# Minibinder design review: a NERD domain-containing protein

The target was a NERD domain-containing protein from Microbacteriaceae.

Target sequence: MGRRLDSLASPDVRVLHDRRIPRSRANIDHLVVARSGVWVIDAKRYTGRPELKVEGGVLRPRVEKLLVRGRDQTRLVDGVQGQLARVAEALPGVPLRGVLCFVEADWPLVGGDFTVRGVAVCWPRRLVRLVERAPHRGVDVDGVADELAARFRPA

Starting binder: SIYEKLKKLSDDENFIWAMFLIEELIKRLPEYKEVLEDAKKHPEKLEIYMDKSGKFYLRSPKDGKLYKIEVPEEVLLKAYEKTIEYLKKRKQ

The predicted pose of the binder on its target:
Amino acid sequence: MGRRLDSLASPDVRVLHDRRIPRSRANIDHLVVARSGVWVIDAKRYTGRPELKVEGGVLRPRVEKLLVRGRDQTRLVDGVQGQLARVAEALPGVPLRGVLCFVEADWPLVGGDFTVRGVAVCWPRRLVRLVERAPHRGVDVDGVADELAARFRPA
Amino acid sequence: SIYEKLKKLSDDENFIWAMFLIEELIKRLPEYKEVLEDAKKHPEKLEIYMDKSGKFYLRSPKDGKLYKIEVPEEVLLKAYEKTIEYLKKRKQ
Repeated sequence: MGRRLDSLASPDVRVLHDRRIPRSRANIDHLVVARSGVWVIDAKRYTGRPELKVEGGVLRPRVEKLLVRGRDQTRLVDGVQGQLARVAEALPGVPLRGVLCFVEADWPLVGGDFTVRGVAVCWPRRLVRLVERAPHRGVDVDGVADELAARFRPA
Repeated sequence: SIYEKLKKLSDDENFIWAMFLIEELIKRLPEYKEVLEDAKKHPEKLEIYMDKSGKFYLRSPKDGKLYKIEVPEEVLLKAYEKTIEYLKKRKQ
């Protein structure tokens, strides 16, 4: 996973691996700083196929869930949401994108990625393409990456 | 086999193949036209499975159902050849 993300590194893209969240025992697996924003990436080795489950929307509120092999794994989405919140505190006003990247899942021949509560769920090659193709948002890549590196130290 | 040929392509190249294939299937398979037109209208949600035996499945973005579509091998190959020709023209 980390080596594939390193292929994105360029004068316009910075990649940080395995960063400690301040005042926490948790880490962020990968941060990619691009002109589109900061990508907060959590890599998972679950096998089987990730799927979006939508429940409710009639008599009950609409709820999006993440299933892996039919089991509810929505807590993984909550985990990335928490990481996004901590990065947002450090970088007010900077666009953020959360990603759950399933490195060993059973993905379709074409497509099959989706979003759950604003968090992208995809495979490694697809993630690289998402970053490469994301619209530029005028992000100061070096300034943002330096701030992240200072606040989220290596684990 | 077509499955092995597609595995050698990138994700983007397989997406191009899928678009050529859907265009061809709309012409040939009127019983699946609505599902295929829907998939074409939402290319960002395109989801295609092919098993080792060559069985083709398409997930509908509107109803979420997985449709098994009997696709002749010649049509799969025709779409592949169009993809290769297209990629060569983007070429050099």

All structures and binding effects described here were computational predictions, not measurements.

## 1. A18W/E47V/Y49M

In the starting binder, the first reference, A18 in helix 2 grazed target V110. On strand 1, E47 lay against target P108 and G112, while Y49 hydrogen-bonded to target R49 and rested against it and P108. The mutant was expected to be a much weaker binder and was dropped. It had no reliable pose. Crowding by tryptophan or loss of the tyrosine hydroxyl may have contributed, but the edits could not be separated.

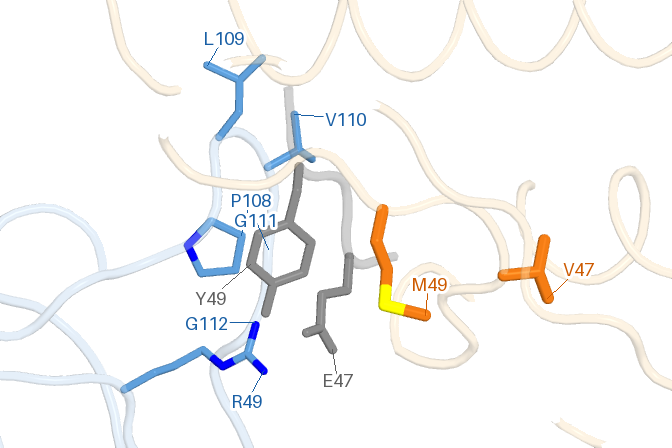
Y49M and E47V are overlaid on the reference pose near target R49 and P108 to G112, with old side chains gray, new ones orange and target residues blue. These views use one predicted model apiece and draw its polar contacts as dashes; the description keeps to bonds found in a majority of the models.

## 2. D12S/I48V/R59H

Binder D12 in helix 2 formed salt bridges with target R129 and R133. I48 on strand 1 made backbone hydrogen bonds with target L109 and V110 and leaned on V110, while R59 on strand 2 sat near the like-charged target R49. A far weaker binder was expected from these edits, so the reference stayed. No convincing complex emerged. Removing the acid or shortening the isoleucine may have outweighed any relief of charge repulsion.

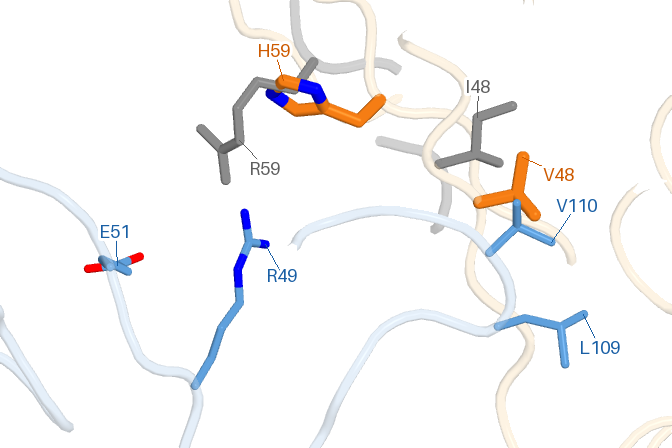
I48V and R59H are shown with target R49, E51, L109 and V110.

## 3. D11E/N14I/E47W

In helix 2, binder D11 hydrogen-bonded to target W123 and rested against it, and N14 brushed target L109 and V110. E47 lay against target P108 and G112. This mutant was expected to be a stronger binder and became the reference.

E11 kept the W123 interactions and also reached target R125, I14 remained peripheral, and W47 sat against P108. Binder Y49 switched from target R49 to D106, and M50 replaced L6 against target L109. Glutamate's longer reach and an aromatic ring against proline were both plausible benefits, though this mutant isolated neither.

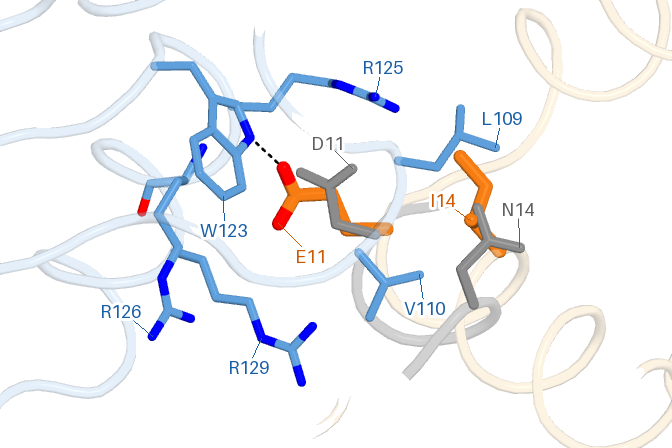
D11E and N14I are shown with target L109, V110, W123, R125, R126 and R129.

## 4. L46F

Binder L46, in the loop leading into strand 1, nestled against target V110. With phenylalanine there, the mutant was expected to be a much weaker binder and was set aside. This edit alone left no dependable pose. Since both residues are hydrophobic, shape was the likely problem: a rigid ring may not have fitted where leucine did.

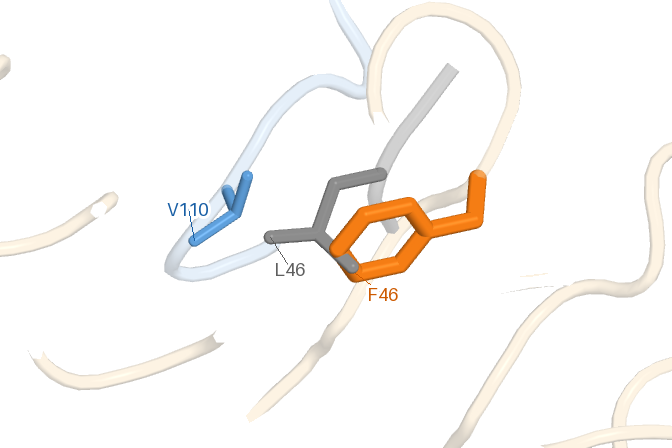
L46F is shown beside target V110.

## 5. D12L/L46F

In the reference, D12 paired with target R129 and L46 contacted target V110. The expectation was again a far weaker binder, and neither edit was kept. The complex could not be modelled with confidence. Leucine cannot form a salt bridge, but L46F had produced such a result by itself, so the cost of D12L remained unknown.

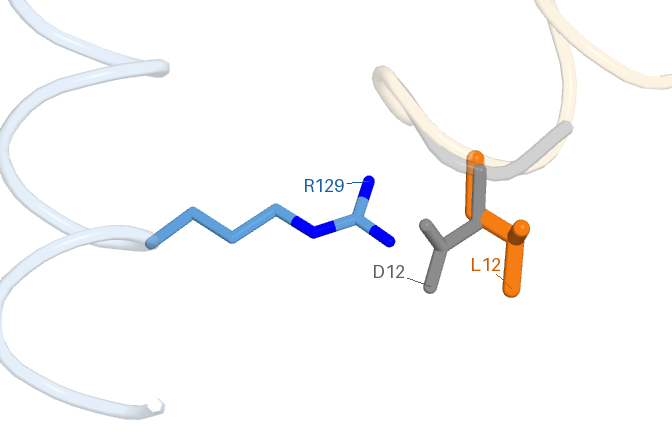
D12L is overlaid on the reference pose beside target R129.

## 6. W17F/H42K/W47E

Binder W17 in helix 2 lay against target L109, H42 sat in a loop with no persistent target contact, and W47 rested on target P108. The reference was retained, as this mutant was expected to be a much weaker binder. No reliable pose was found. Giving up both tryptophans probably reduced hydrophobic cover of the target loop, although the starting binder had docked with glutamate at 47.

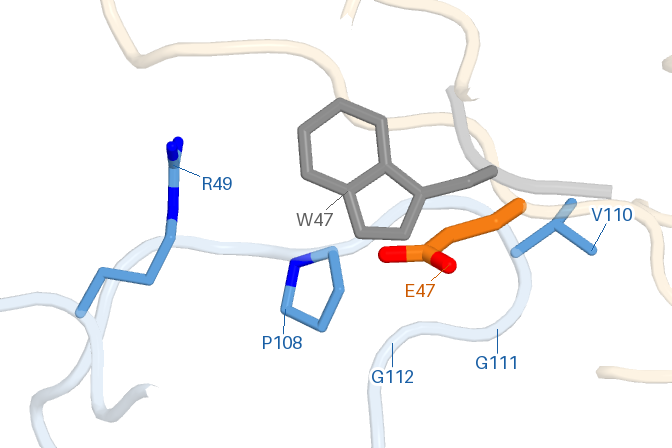
W47E is shown with target R49, P108, V110, G111 and G112.

## 7. F15W/F56D

Binder F15 in helix 2 only skimmed target V110, whereas F56 on strand 2 pressed against target L109. Together these edits were expected to give a far weaker binder, and they were discarded. The mutant lacked a credible pose. A charge beside the target's leucine could have been costly, as could extra bulk at 15 or disruption of the binder's own core.

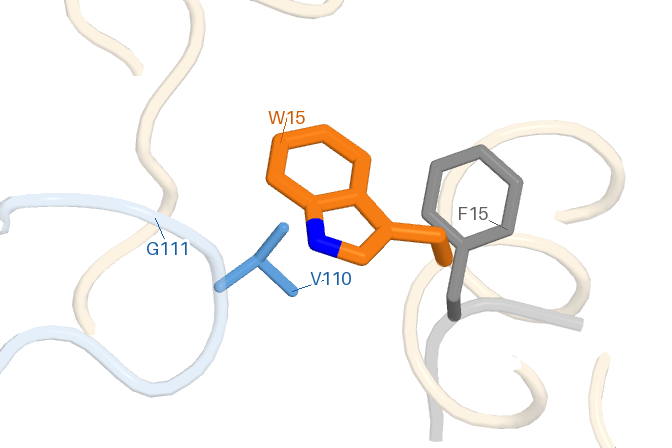
F15W is shown with target V110 and G111.

## 8. W47T

Binder W47 on strand 1 rested on target P108. The threonine mutant was expected to be a weaker binder, so tryptophan stayed. T47 still touched P108, but binder Y49 left target D106 for R49, and I14 settled against target L109. This isolated edit suggested that a broad ring suited the proline better than a small polar side chain, perhaps also by influencing where Y49 lay.

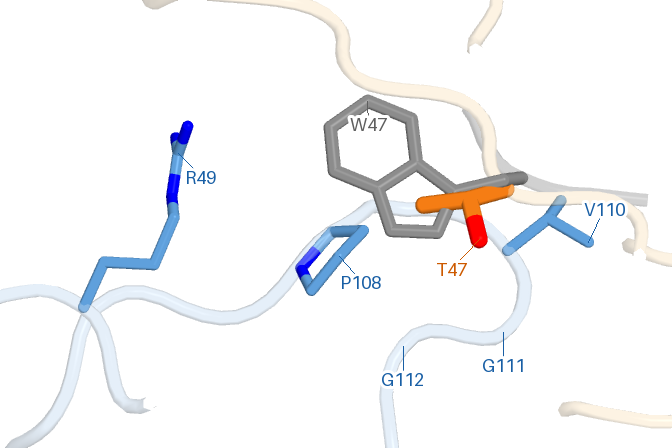
W47T is shown with target R49, P108, V110, G111 and G112.

## 9. S10D/I14V

Binder S10, in the loop before helix 2, grazed target R125, and I14 lightly touched target L109, V110 and R125. A stronger binder was expected, and both edits entered the reference. D10 still only brushed R125, while V14 kept light contact with L109 and V110 alone. An acid near arginine may have helped electrostatically, but the contacts did not clearly explain the gain or assign it to either edit.

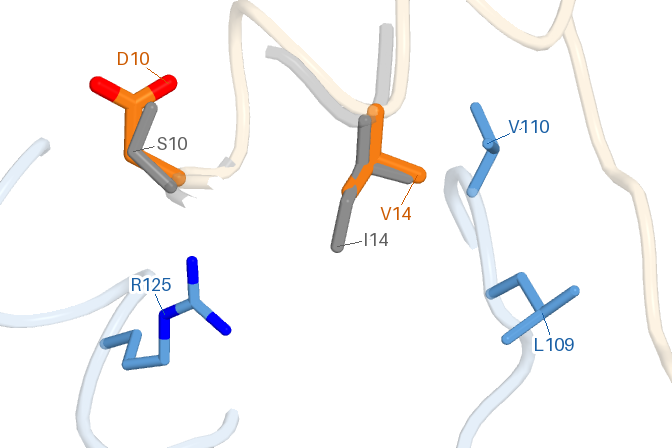
I14V and S10D are shown with target L109, V110 and R125.

## 10. D10E/E11P/L46M

Binder D10 lay at the edge of target R125. E11 hydrogen-bonded to target W123 and lay along W123, R125 and R126, while L46 met target V110. This mutant was expected to be a much weaker binder and went no further. Its placement on the target was unresolved. Proline could not have made glutamate's side-chain hydrogen bond, and methionine may have fitted V110 poorly, but no edit could be singled out.

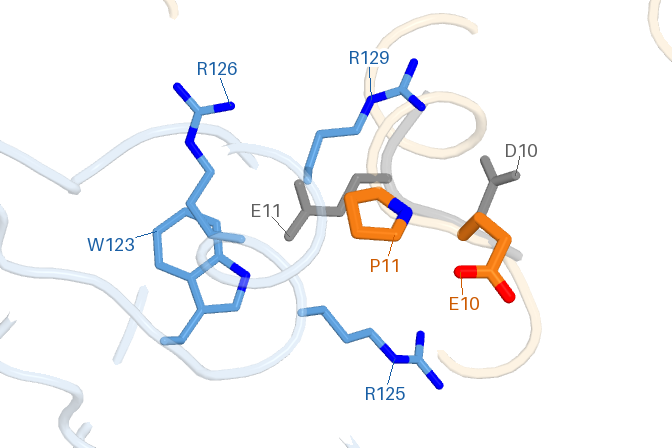
E11P and D10E are shown with target W123, R125, R126 and R129.

## 11. E11D/A18L/R59A

Binder E11 hydrogen-bonded to target W123 and contacted R125 and R126, and A18 grazed target V110. R59 sat near target R49 and formed a salt bridge with target E51. These edits were expected to yield a far weaker binder, leaving the reference unchanged.

The pose shifted, and none of the new residues held a steady contact. Binder D12 lost target R129, L46 lost V110, and I48 lost its backbone bond to V110. Instead, binder I2 and Y3 met target L109, with Y3 also touching G112. Aspartate at 11 had worked in the starting pose, so added bulk at 18 or removal of R59 seemed likelier to have caused the shift.

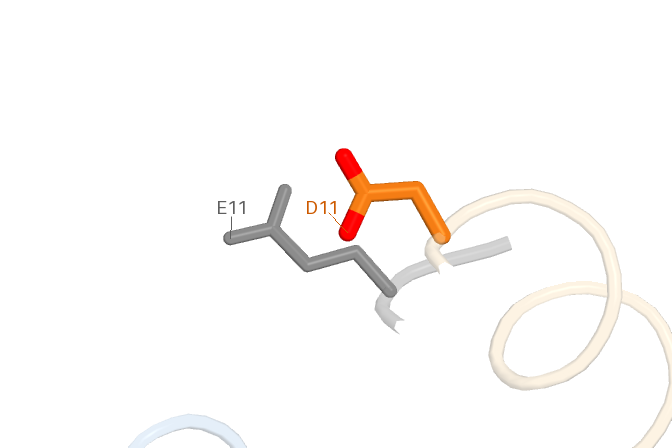
E11D is shown with the old binder overlaid on the new pose, where no target residue is close enough to be drawn.

## 12. Y49D

Binder Y49 on strand 1 hydrogen-bonded to target D106 and lay against D106 and P108. With aspartate in its place, the mutant was expected to be a stronger binder, and it took over as the reference.

D49 formed a salt bridge with target R49, kept contact with P108 and hydrogen-bonded to the backbone of target L109. Binder V14 also moved against L109 as M50 came away. The short carboxylate probably suited this site because it could complement the arginine's charge while accepting a backbone hydrogen bond.

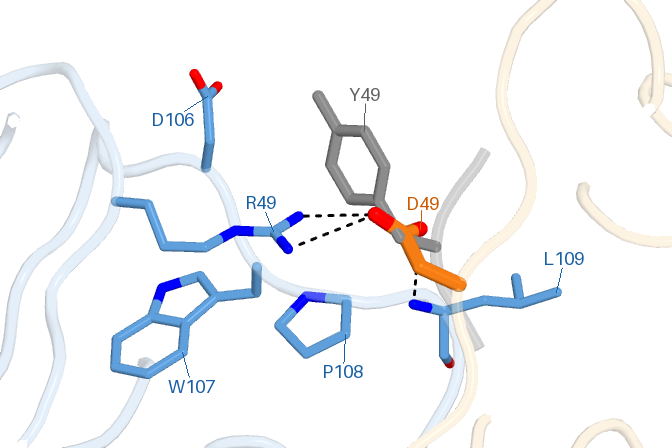
Y49D is shown with target R49, D106, W107, P108 and L109.

## 13. E11L/A18S

In this reference, E11 hydrogen-bonded to target W123 and rested on W123 and R125, while A18 skimmed target V110. The mutant was expected to be a weaker binder and was not adopted. L11 lay against W123, R125 and R126 without the hydrogen bond, and S18 barely reached V110. Nonpolar contact apparently did not replace an acid in this arginine-rich patch, though serine's lower helix preference may also have mattered.

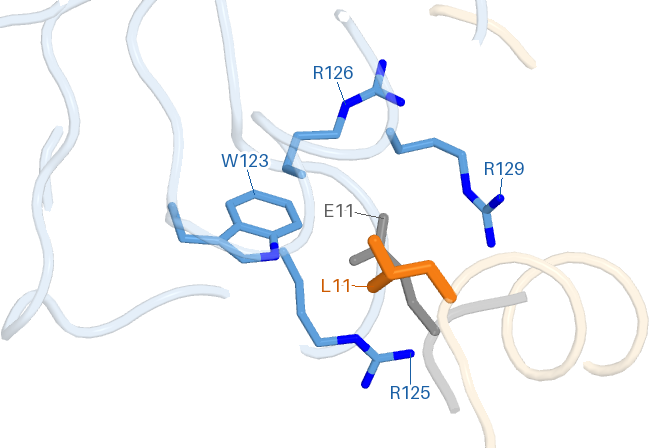
E11L is shown with target W123, R125, R126 and R129.

## 14. V14K

Binder V14 in helix 2 sat against target L109. The lysine mutant was expected to be about as strong a binder as the reference, which kept valine. K14 preserved the L109 contact, binder A18 drew closer to target V110, and R59 paired with target E51. Lysine's hydrocarbon stem may have stood in for valine while its charge stayed in solvent.

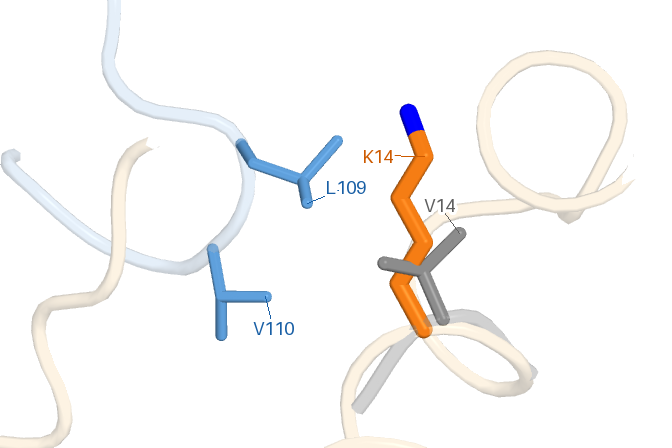
V14K is shown with target L109 and V110.

## 15. D10G

Binder D10, in the loop before helix 2, now formed a salt bridge with target R125. Replacing it with glycine left the expected binding strength essentially unchanged, and aspartate was retained. G10 made no lasting target contact, while binder R59 gained a salt bridge with target E51. The bridge at 10 therefore appeared dispensable, perhaps because it was exposed to water or because the R59 pairing compensated.

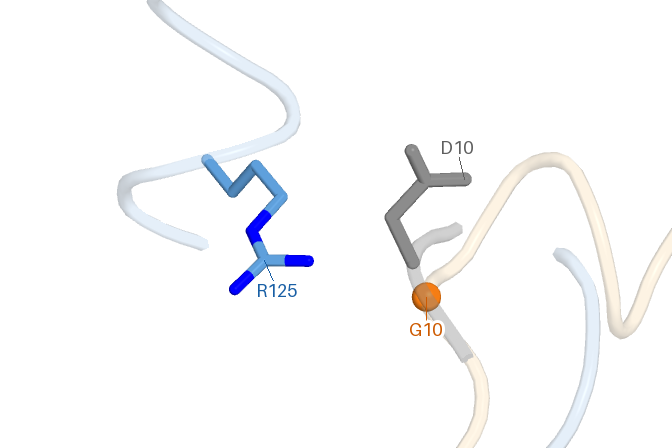
D10G is shown beside target R125.

## 16. D10Y/L46Q/I48Y

Binder D10 paired with target R125, and L46 and I48 both lay against target V110. The backbone of I48 also hydrogen-bonded to target L109 and V110. A much weaker binder was expected, and the reference stood. No trustworthy pose was obtained. Because the acid at 10 had seemed dispensable, polar glutamine and bulky tyrosine around V110 were the likelier causes.

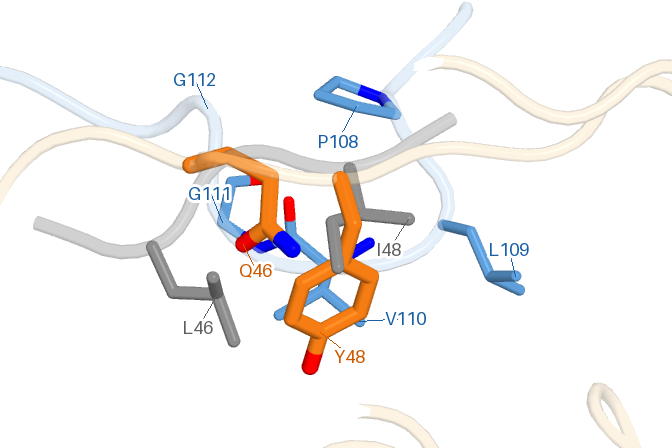
I48Y and L46Q are overlaid on the reference pose near target P108, L109, V110, G111 and G112.

## The resulting design

The best design was mutant 12, carrying S10D/D11E/N14V/E47W/Y49D relative to the start. It was expected to be a far stronger binder than the starting design, and its interface was predicted with confidence.

Final binder: SIYEKLKKLDEDEVFIWAMFLIEELIKRLPEYKEVLEDAKKHPEKLWIDMDKSGKFYLRSPKDGKLYKIEVPEEVLLKAYEKTIEYLKKRKQ

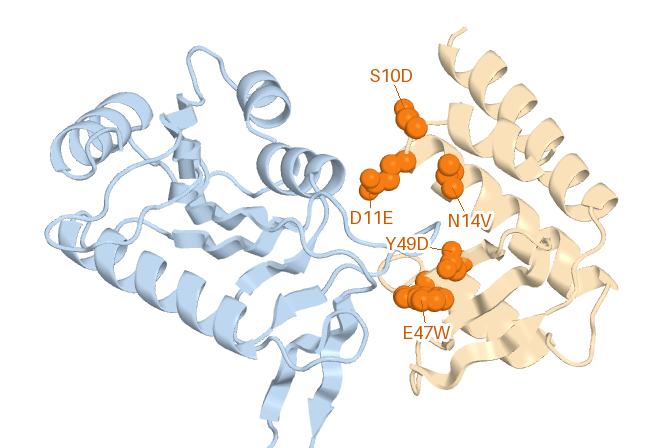
The whole final complex is shown with the target pale blue, the binder pale orange and side chains that differ from the start as orange spheres.

## What this target wants from a binder

The predictions favored a binder that gripped the target's P108 to V110 loop with strand 1. Binder I48 supplied backbone hydrogen bonds and joined L46 against V110. Single edits supported leucine over phenylalanine at 46, tryptophan over threonine at 47 against P108, and aspartate over tyrosine at 49, facing target R49 and the L109 backbone.

At the start of helix 2, the predictions favored acids: E11 against target W123 and R125, and D12 paired with target R129. W17 covered target L109. These residues, like I48, were only changed alongside others, so their individual importance was less certain. Binder positions 10 and 14 were more forgiving, accepting glycine and lysine respectively.

The clearest edit to avoid was an aromatic ring at 46. Other substitutions at 46 or 48, larger residues at 15 or 18, a charge at 56, and loss of the acid at 11 or 12 also warranted caution, although each appeared only in combined mutants predicted to bind more weakly.